The target is a DUF4251 domain-containing protein from an unclassified Chitinophagaceae bacterium.

Target sequence: MKKSSIILSLFLMATLYISAQDSTSVEAMVNAKNFSFKPHTAMLLGGGVRQLTGGFELKVSKDKLIVYLPYFGRAYSAPLDPSRGALDFTSKSFLYEATERKKGGYDVIIRPKDGSDVQQMVLLISESGSASLQINSNNRQPISYNGVISR

Starting binder: QKLEQYKAFYKDQKKQFKITKKIYKKIKKKNDDDDLKQFKNQLKSMKQQLKQYQKYLKKKLNQ

This is the structural model for those sequences.
């Protein structure tokens, strides 16, 4: 009588589990702490936006952060050479807190703990893999980037 | 297309400020002993950054 509905529901649940095996999703990357953020633009403190060349990256793994990101300094100007004064370091000890948003995507807070000048990094990651990154430092003005997450 | 990307980025920067402010309040409640003054200065700088980005967006929208 109602046993056919129960069997159909169990079958539908099984198909949902099968489709969740894809490990390339933003959820999989964030939960595994295994992804790179590659910036394509930086927001200047003067209100302008600077397009970035390739080669810059924030790489997140379980045991370390590898950071190579351009820094422009002042709100009213940008350096002619974005590699001068770059954020360039590796952290082997950091806090990592990921929170899923109700409308999809992730807020990821990273706080290096091994004496880095960087106090905090916050990634706002969309379901599409587009992301923004904010960096707060002890001895530098805040800087923001827009870019993409990938494995 | 590009205008919508800049609007989304501005929305994200507002959220970045909100998140950082919440963290600052938690550190302040613990009766600060670390870099609370530097954290507060970061918040002030982020607020100025938001104003500059909003101004930039308004220029692009009015063109």
């Amino acid at each position: 009588m109602k046993k056919s509905s129960i069997i159909l529901s169990l079958f539908l649940m099984a198909t949902l589990y099968i489709s969740a095996q894809d490990s390339t999703s933003v959820e999989a990357m964030v939960n595994a702490k295994n992804f790179s953020f590659k910036p394509h633009t930086a927001m200047l403190l003067g209100g302008g936006v600077r397009q970035l060349t390739g080669g810059f990256e924030l790489k997140v793994s379980k045991d370390k952060l590898i950071v190579y990101l351009p820094y422009f300094g002042r709100a009213y100007s940008a350096p002619l050479d974005p590699s001068r004064g770059a954020l360039d370091f590796t952290s082997k000890s950091f806090l990592y807190e990921a929170t899923e948003r109700k409308k999809g995507g992730y807020d990821v807070i990273i706080r290096p703990k091994d004496g880095s000048d960087v106090q905090q990094m916050v990634l706002l990651i969309s379901e599409s893999g587009s992301a923004s990154l904010q960096i707060n430092s002890n001895n530098r003005q805040p800087i923001s980037y827009n870019g993409v997450i990938s494995r | 297309q590009k205008l919508e990307q800049y609007k989304a980025f501005y929305k994200d920067q507002k959220k970045q400020f909100k998140i950082t402010k919440k963290i600052y309040k938690k550190i302040k409640k613990k009766n600060d002993d670390d870099d609370l003054k530097q954290f507060k200065n970061q918040l002030k700088s982020m607020k100025q950054q938001l104003k500059q980005y909003q101004k930039y967006l308004k220029k692009k929208l009015n063109q």

Every effect reported here rests on a structure prediction model's score for the interface, so structures and outcomes alike were computed, not measured.

The first mutant combined F9H and I19T in binder helix 1, and predicted affinity decreased sharply. In the starting design, Phe9 lay against target Met43, Ser144, Tyr145 and Asn146, while Ile19 rested on target Ile109 and Val122. The mutant could not be placed confidently, so its contacts are unknown. Making both hydrophobic side chains more polar probably spoiled their packing, though the effects can't be separated.

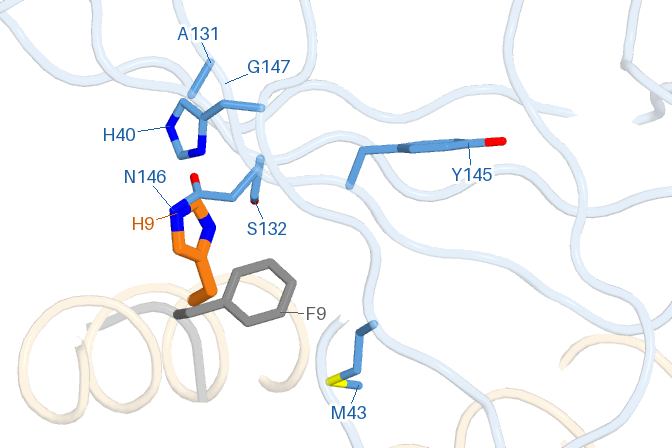
F9H, overlaid on the earlier pose, with the old side chain in gray, the new one in orange and target residues including Met43, Tyr145 and Asn146 in blue. The close-ups each come from a single predicted structure, whose polar contacts are dashed; the text follows the consensus of the predictions, so the two can differ.

Q16F in helix 1 with Q42N in helix 2 was far superior to the starting design by the score. Binder Gln16 had touched target Val122, Leu124 and Gln134 and hydrogen-bonded to the Val122 backbone. Phe16 gave up that bond but covered the same residues plus target Ser132 and Leu133, suggesting that a broad nonpolar ring suits this strand surface. The shorter Asn42 kept target Asn136 and Ser137 as partners, lost Arg140 and Pro142, and gained a hydrogen bond to Gln119. Either change could have contributed, and both were carried forward.

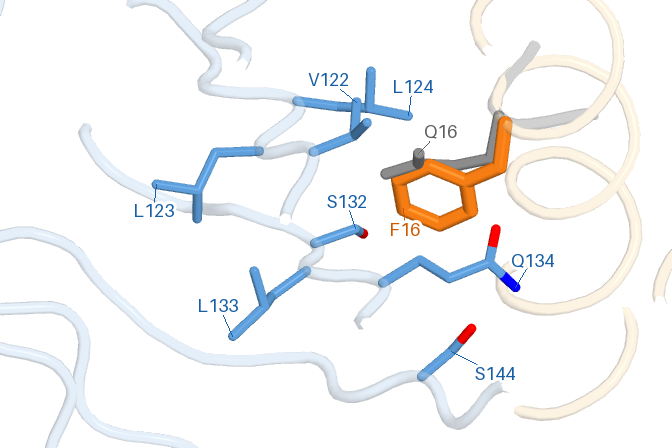
Q16F beside target Val122, Leu124, Ser132, Leu133 and Gln134.

With F39S and Y53L in helix 2, the binder was less likely to bind, by the model, than the best design so far. Phe39 had leaned on target Arg111, Gln119 and Gln120, whereas Ser39 found no lasting partner. Leu53 only grazed target Gly47, where Tyr53 had met Met43. New polar contacts from binder Asp35 and Gln38 apparently did not make up for the lost ring packing.

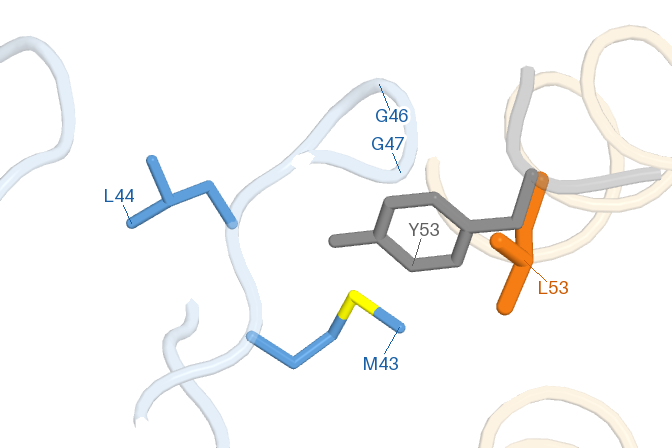
Y53L near target Met43, Leu44, Gly46 and Gly47.

Next came A8E in helix 1 and S45K in helix 2, and predicted affinity increased. Binder position 8 made no stable target contact before or after. Lys45 stayed against target Pro142, as serine had, and was long enough to hydrogen-bond to the loop backbone at Asn138 and Arg140. A salt bridge also appeared between binder Asp35 and target Lys113. Lysine's reach is a plausible explanation, although an indirect effect of Glu8 can't be excluded. Both changes were kept.

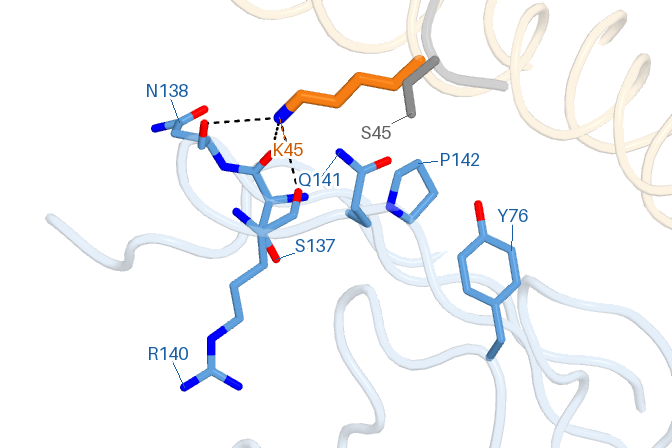
S45K with target Asn138, Arg140 and Pro142.

The calculation strongly disfavored Y6W in helix 1 paired with Q49E in helix 2. Binder Tyr6 had lain along target Met43, Gly47 and Gly48, but the bulkier tryptophan did not settle on the target. Glu49 still touched target Leu45 but lost Pro142, including a backbone hydrogen bond, perhaps because a carboxylate cannot donate one as glutamine's amide can. Binder Phe9 also slipped away from target Thr41 and Ala42.

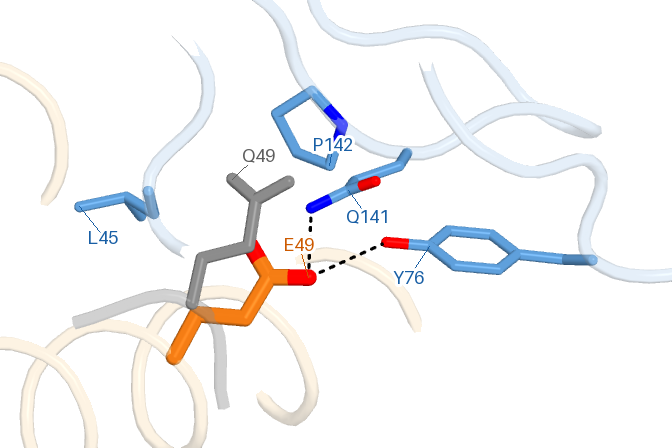
Q49E near target Leu45, Gln141 and Pro142.

A mutant carrying F39L and Q49M was inferior by the score to the best design so far. Leu39 retained target Gln119 but no longer reached Arg111 or Gln120. Met49 sat against target Leu45 and Pro142 without glutamine's backbone hydrogen bond, and binder Asn42 lost its bond to target Ser137. Any of these losses might have mattered.

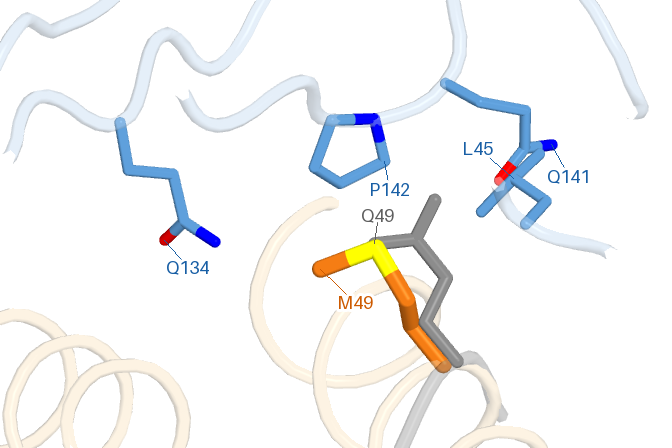
Q49M with target Leu45, Gln134 and Pro142.

M46N with Q49L, both in helix 2, left predicted affinity about the same. Asn46 traded methionine's contact with target Pro142 for hydrogen bonds to Gln134 and Asn136. Leu49 touched target Pro142 but lost the backbone bond and Leu45, while binder Gln13 and Lys15 also shed interactions. Gains and losses may have balanced, and neither change was kept.

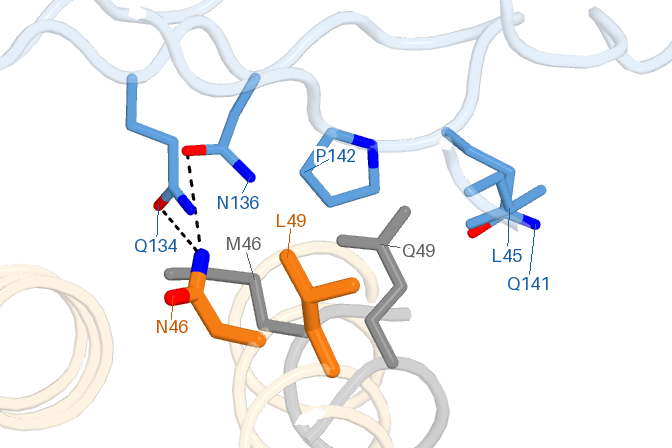
Q49L and M46N among target Leu45, Gln134, Asn136 and Pro142.

F16P plus I19T made the design much less likely to bind, by the model. Pro16 no longer reached target Ser132 and Leu133, and proline, which lacks a backbone NH, tends to distort a helix. Thr19 gained a hydrogen bond to target Asp107 but lost isoleucine's contact with Val122. Binder Phe9 lost part of its footprint too, suggesting a disturbance along helix 1. I19T had now appeared in two large declines, though never alone.

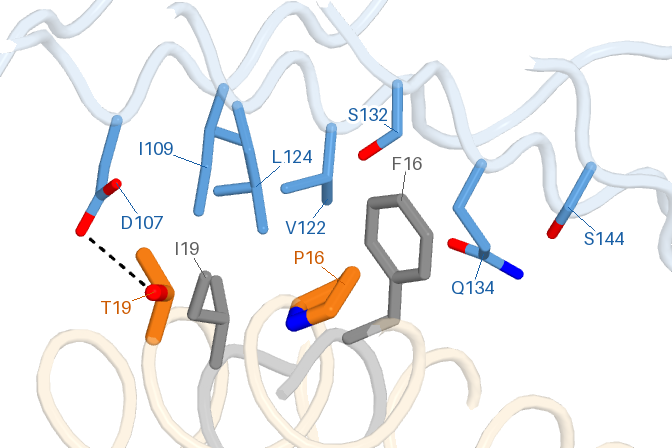
F16P and I19T facing target Asp107, Ile109, Val122, Leu124 and Gln134.

The pair K15E and K26R in helix 1 was neither favored nor disfavored by the calculation, and was not retained. Binder Lys15 had formed a salt bridge with target Asp107 while sitting near the like charge of Arg101. Glu15 stayed on target Leu124 but put a negative charge beside Asp107. Arg26 formed a salt bridge with target Glu97, which lysine had hardly reached, possibly offsetting that cost.

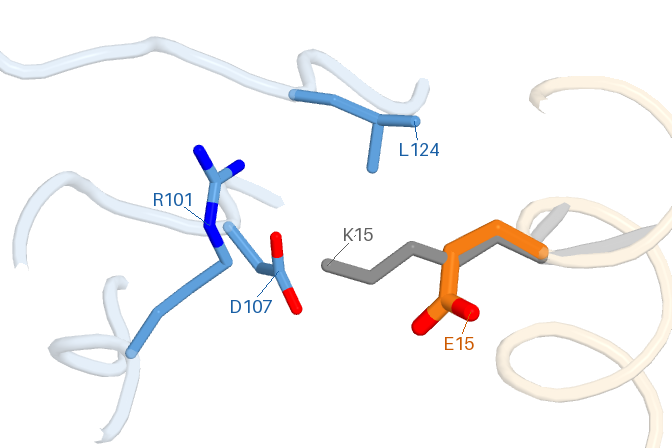
K15E beside target Arg101, Asp107 and Leu124.

Predicted affinity was essentially unchanged by F9L with K45R, so the best design so far stood. Leu9 held only target Met43 and Asn146 out of phenylalanine's broad footprint. Arg45 kept lysine's loop contacts and added target Gln141 and a backbone bond to Ser137. Either arginine compensated, or a smaller hydrophobic residue was enough at binder position 9.

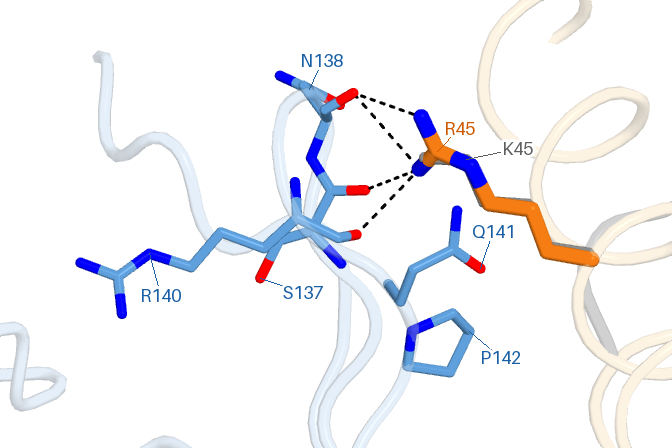
K45R with target Ser137, Asn138, Arg140, Gln141 and Pro142.

Y6Q together with F9Q was far inferior by the score. Gln6 merely brushed target Gly47, and Gln9 kept only Met43, losing the surrounding strand residues. Binder Gln5 and Gln13 also came away from target Val49 and Met43, respectively. This partly nonpolar patch is probably a poor place to bury amides that have no hydrogen-bond partners.

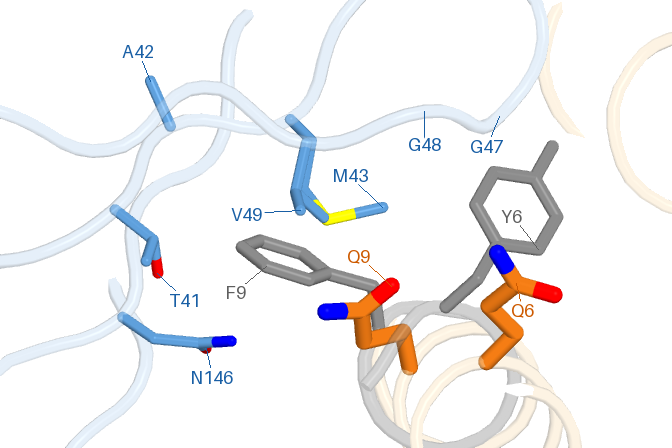
F9Q and Y6Q near target Thr41, Met43, Gly47, Val49 and Asn146.

After D12F in helix 1 and F39T in helix 2, the design was about as likely to bind, by the model, as before. Phe12 lost aspartate's hydrogen bond to target Ser132 but lay across Leu124, Ser132 and Asn146. Thr39 made the opposite trade, replacing ring packing with hydrogen bonds to target Arg111 and Gln119. Both sites seemed to accept either chemistry, and neither change was adopted.

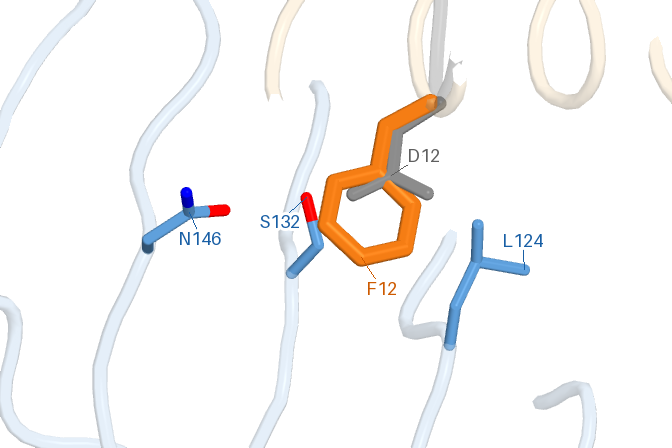
D12F beside target Leu124, Ser132 and Asn146.

Y6L with F9L was comparable by the score to the best design so far, which stayed in place. Leu6 scarcely reached target Gly48, and Leu9 touched only Met43. These contacts resembled those of the double glutamine mutant, so they don't explain the very different outcome. Hydrophobicity may, since leucine costs less than glutamine to remove from water.

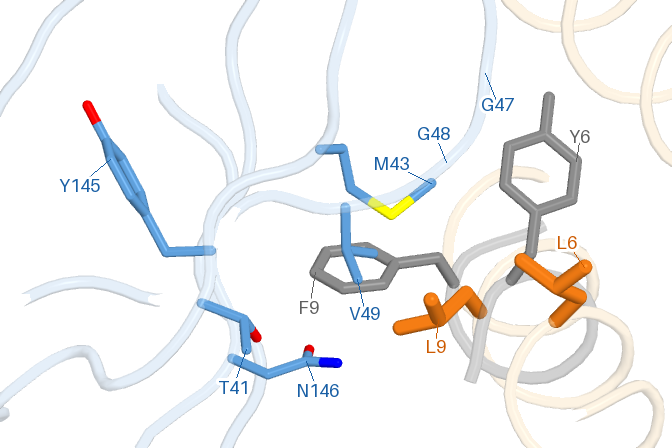
F9L and Y6L near target Met43, Gly48, Val49 and Asn146.

The combination of Y6V and K15R was favored by the calculation. Val6 gave up tyrosine's packing and only skimmed target Gly48, while binder Tyr53 left target Leu45, met Gly47 and hydrogen-bonded to the Gly48 backbone. Arg15 preserved the salt bridge to target Asp107 and the Leu124 contact, and now lay against Arg101 despite their like charges, as flat guanidinium groups can. The gain could reflect that contact, more room for binder Tyr53, or both. Both changes were carried forward.

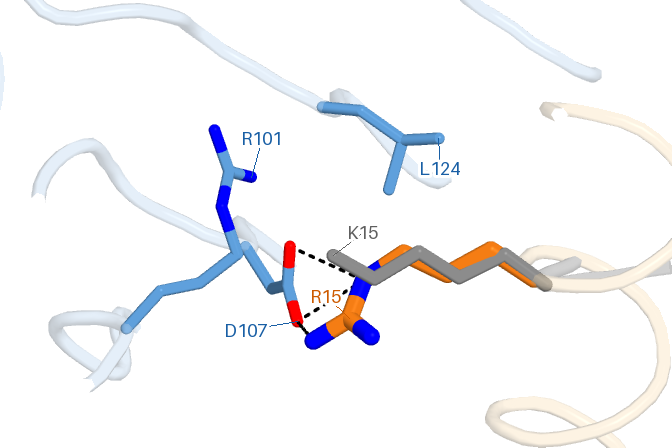
K15R with target Arg101, Asp107 and Leu124.

On that background, F39T and Y53H made no clear difference to predicted affinity and were dropped. Thr39 again exchanged packing for hydrogen bonds to target Arg111 and Gln119. His53 kept tyrosine's contacts with target Met43 and Gly47, bonding to the backbone of Leu45 instead of Gly48. A polar ring seemed able to fill a role that leucine had not.

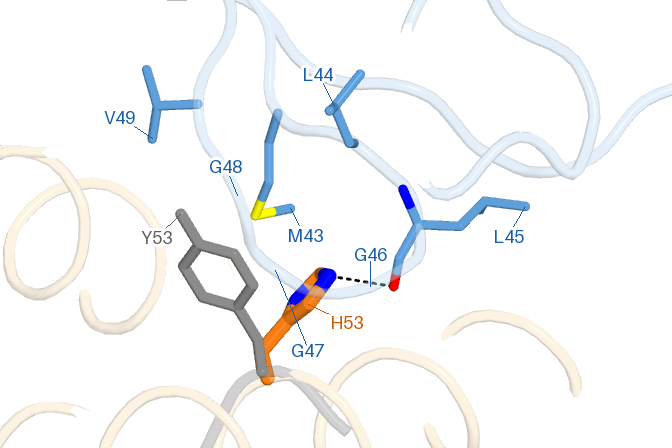
Y53H among target Met43, Leu45, Gly47 and Gly48.

The calculation was indifferent to D12N with F39T, and the best design so far was retained. Asn12 preserved aspartate's contacts with target Leu124 and Ser132 and added a hydrogen bond to Asn146, while Thr39 bonded only to target Gln119. A negative charge at binder position 12 therefore looked dispensable.

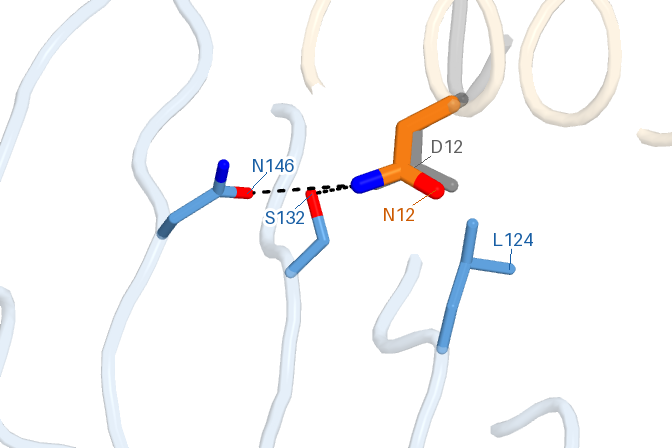
D12N next to target Leu124, Ser132 and Asn146.

L3I in helix 1 with F39T was roughly equivalent by the score, and was not kept either. Neither leucine nor isoleucine at binder position 3 engaged the target consistently, making this the cleanest look at Thr39. Its hydrogen bonds to target Arg111 and Gln119 appeared to be worth about as much as phenylalanine's packing.

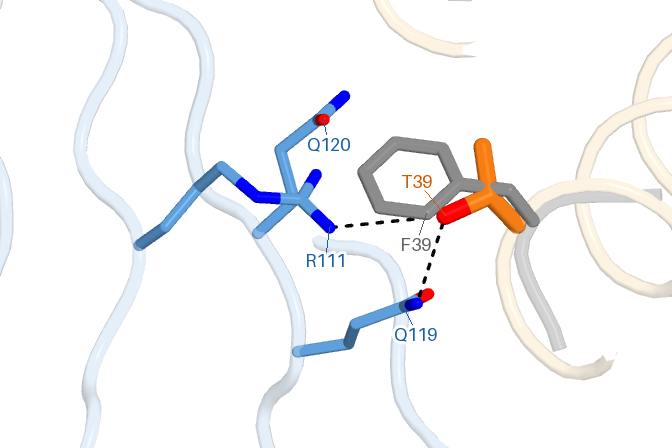
F39T facing target Arg111, Gln119 and Gln120.

The best design overall carried Y6V, A8E, K15R, Q16F, Q42N and S45K. It was far superior to the start by the score, and its interface was predicted with confidence.

Final binder: QKLEQVKEFYKDQKRFFKITKKIYKKIKKKNDDDDLKQFKNNLKKMKQQLKQYQKYLKKKLNQ

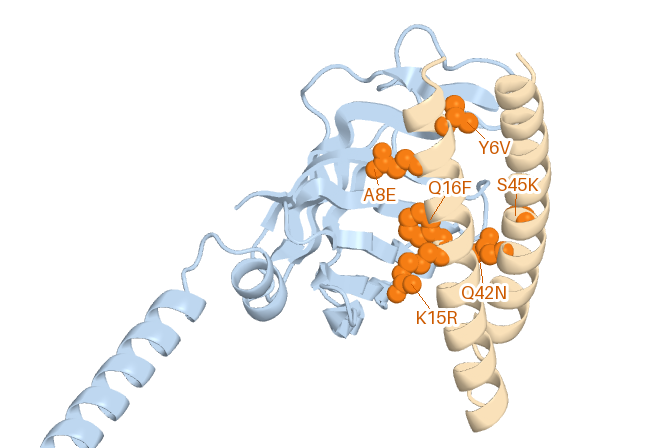
The final complex, with the target in pale blue, the binder in pale orange and the side chains that differ from the start as orange spheres.

Because the changes came in pairs, preferences at single positions are inferences. On binder helix 1, the predictions favored a hydrophobic face against the target's strands: phenylalanine at 16 over target Val122, Leu124 and Ser132 to Gln134, isoleucine at 19 on target Ile109 and Val122, and phenylalanine or leucine at 9 on target Met43. They also favored arginine at 15, beside target Asp107 and Arg101, together with a small valine at 6. Binder position 12 tolerated acidic, amide and aromatic side chains.

On helix 2, the predictions favored asparagine at 42 near target Gln119 and Ser137, a long hydrogen-bond donor such as lysine or arginine at 45 by the target loop around Pro142, and tyrosine or histidine at 53 near target Met43 and Gly47. Binder position 39 accepted phenylalanine or threonine, and glutamine remained the best-supported choice at 49.

The predictions argued most strongly against polar replacements at binder positions 9 and 19, proline at 16, and the pairing of Trp6 with Glu49. Mutants with serine or leucine at 39, accompanied by Leu53 and Met49 respectively, were also disfavored, though less severely.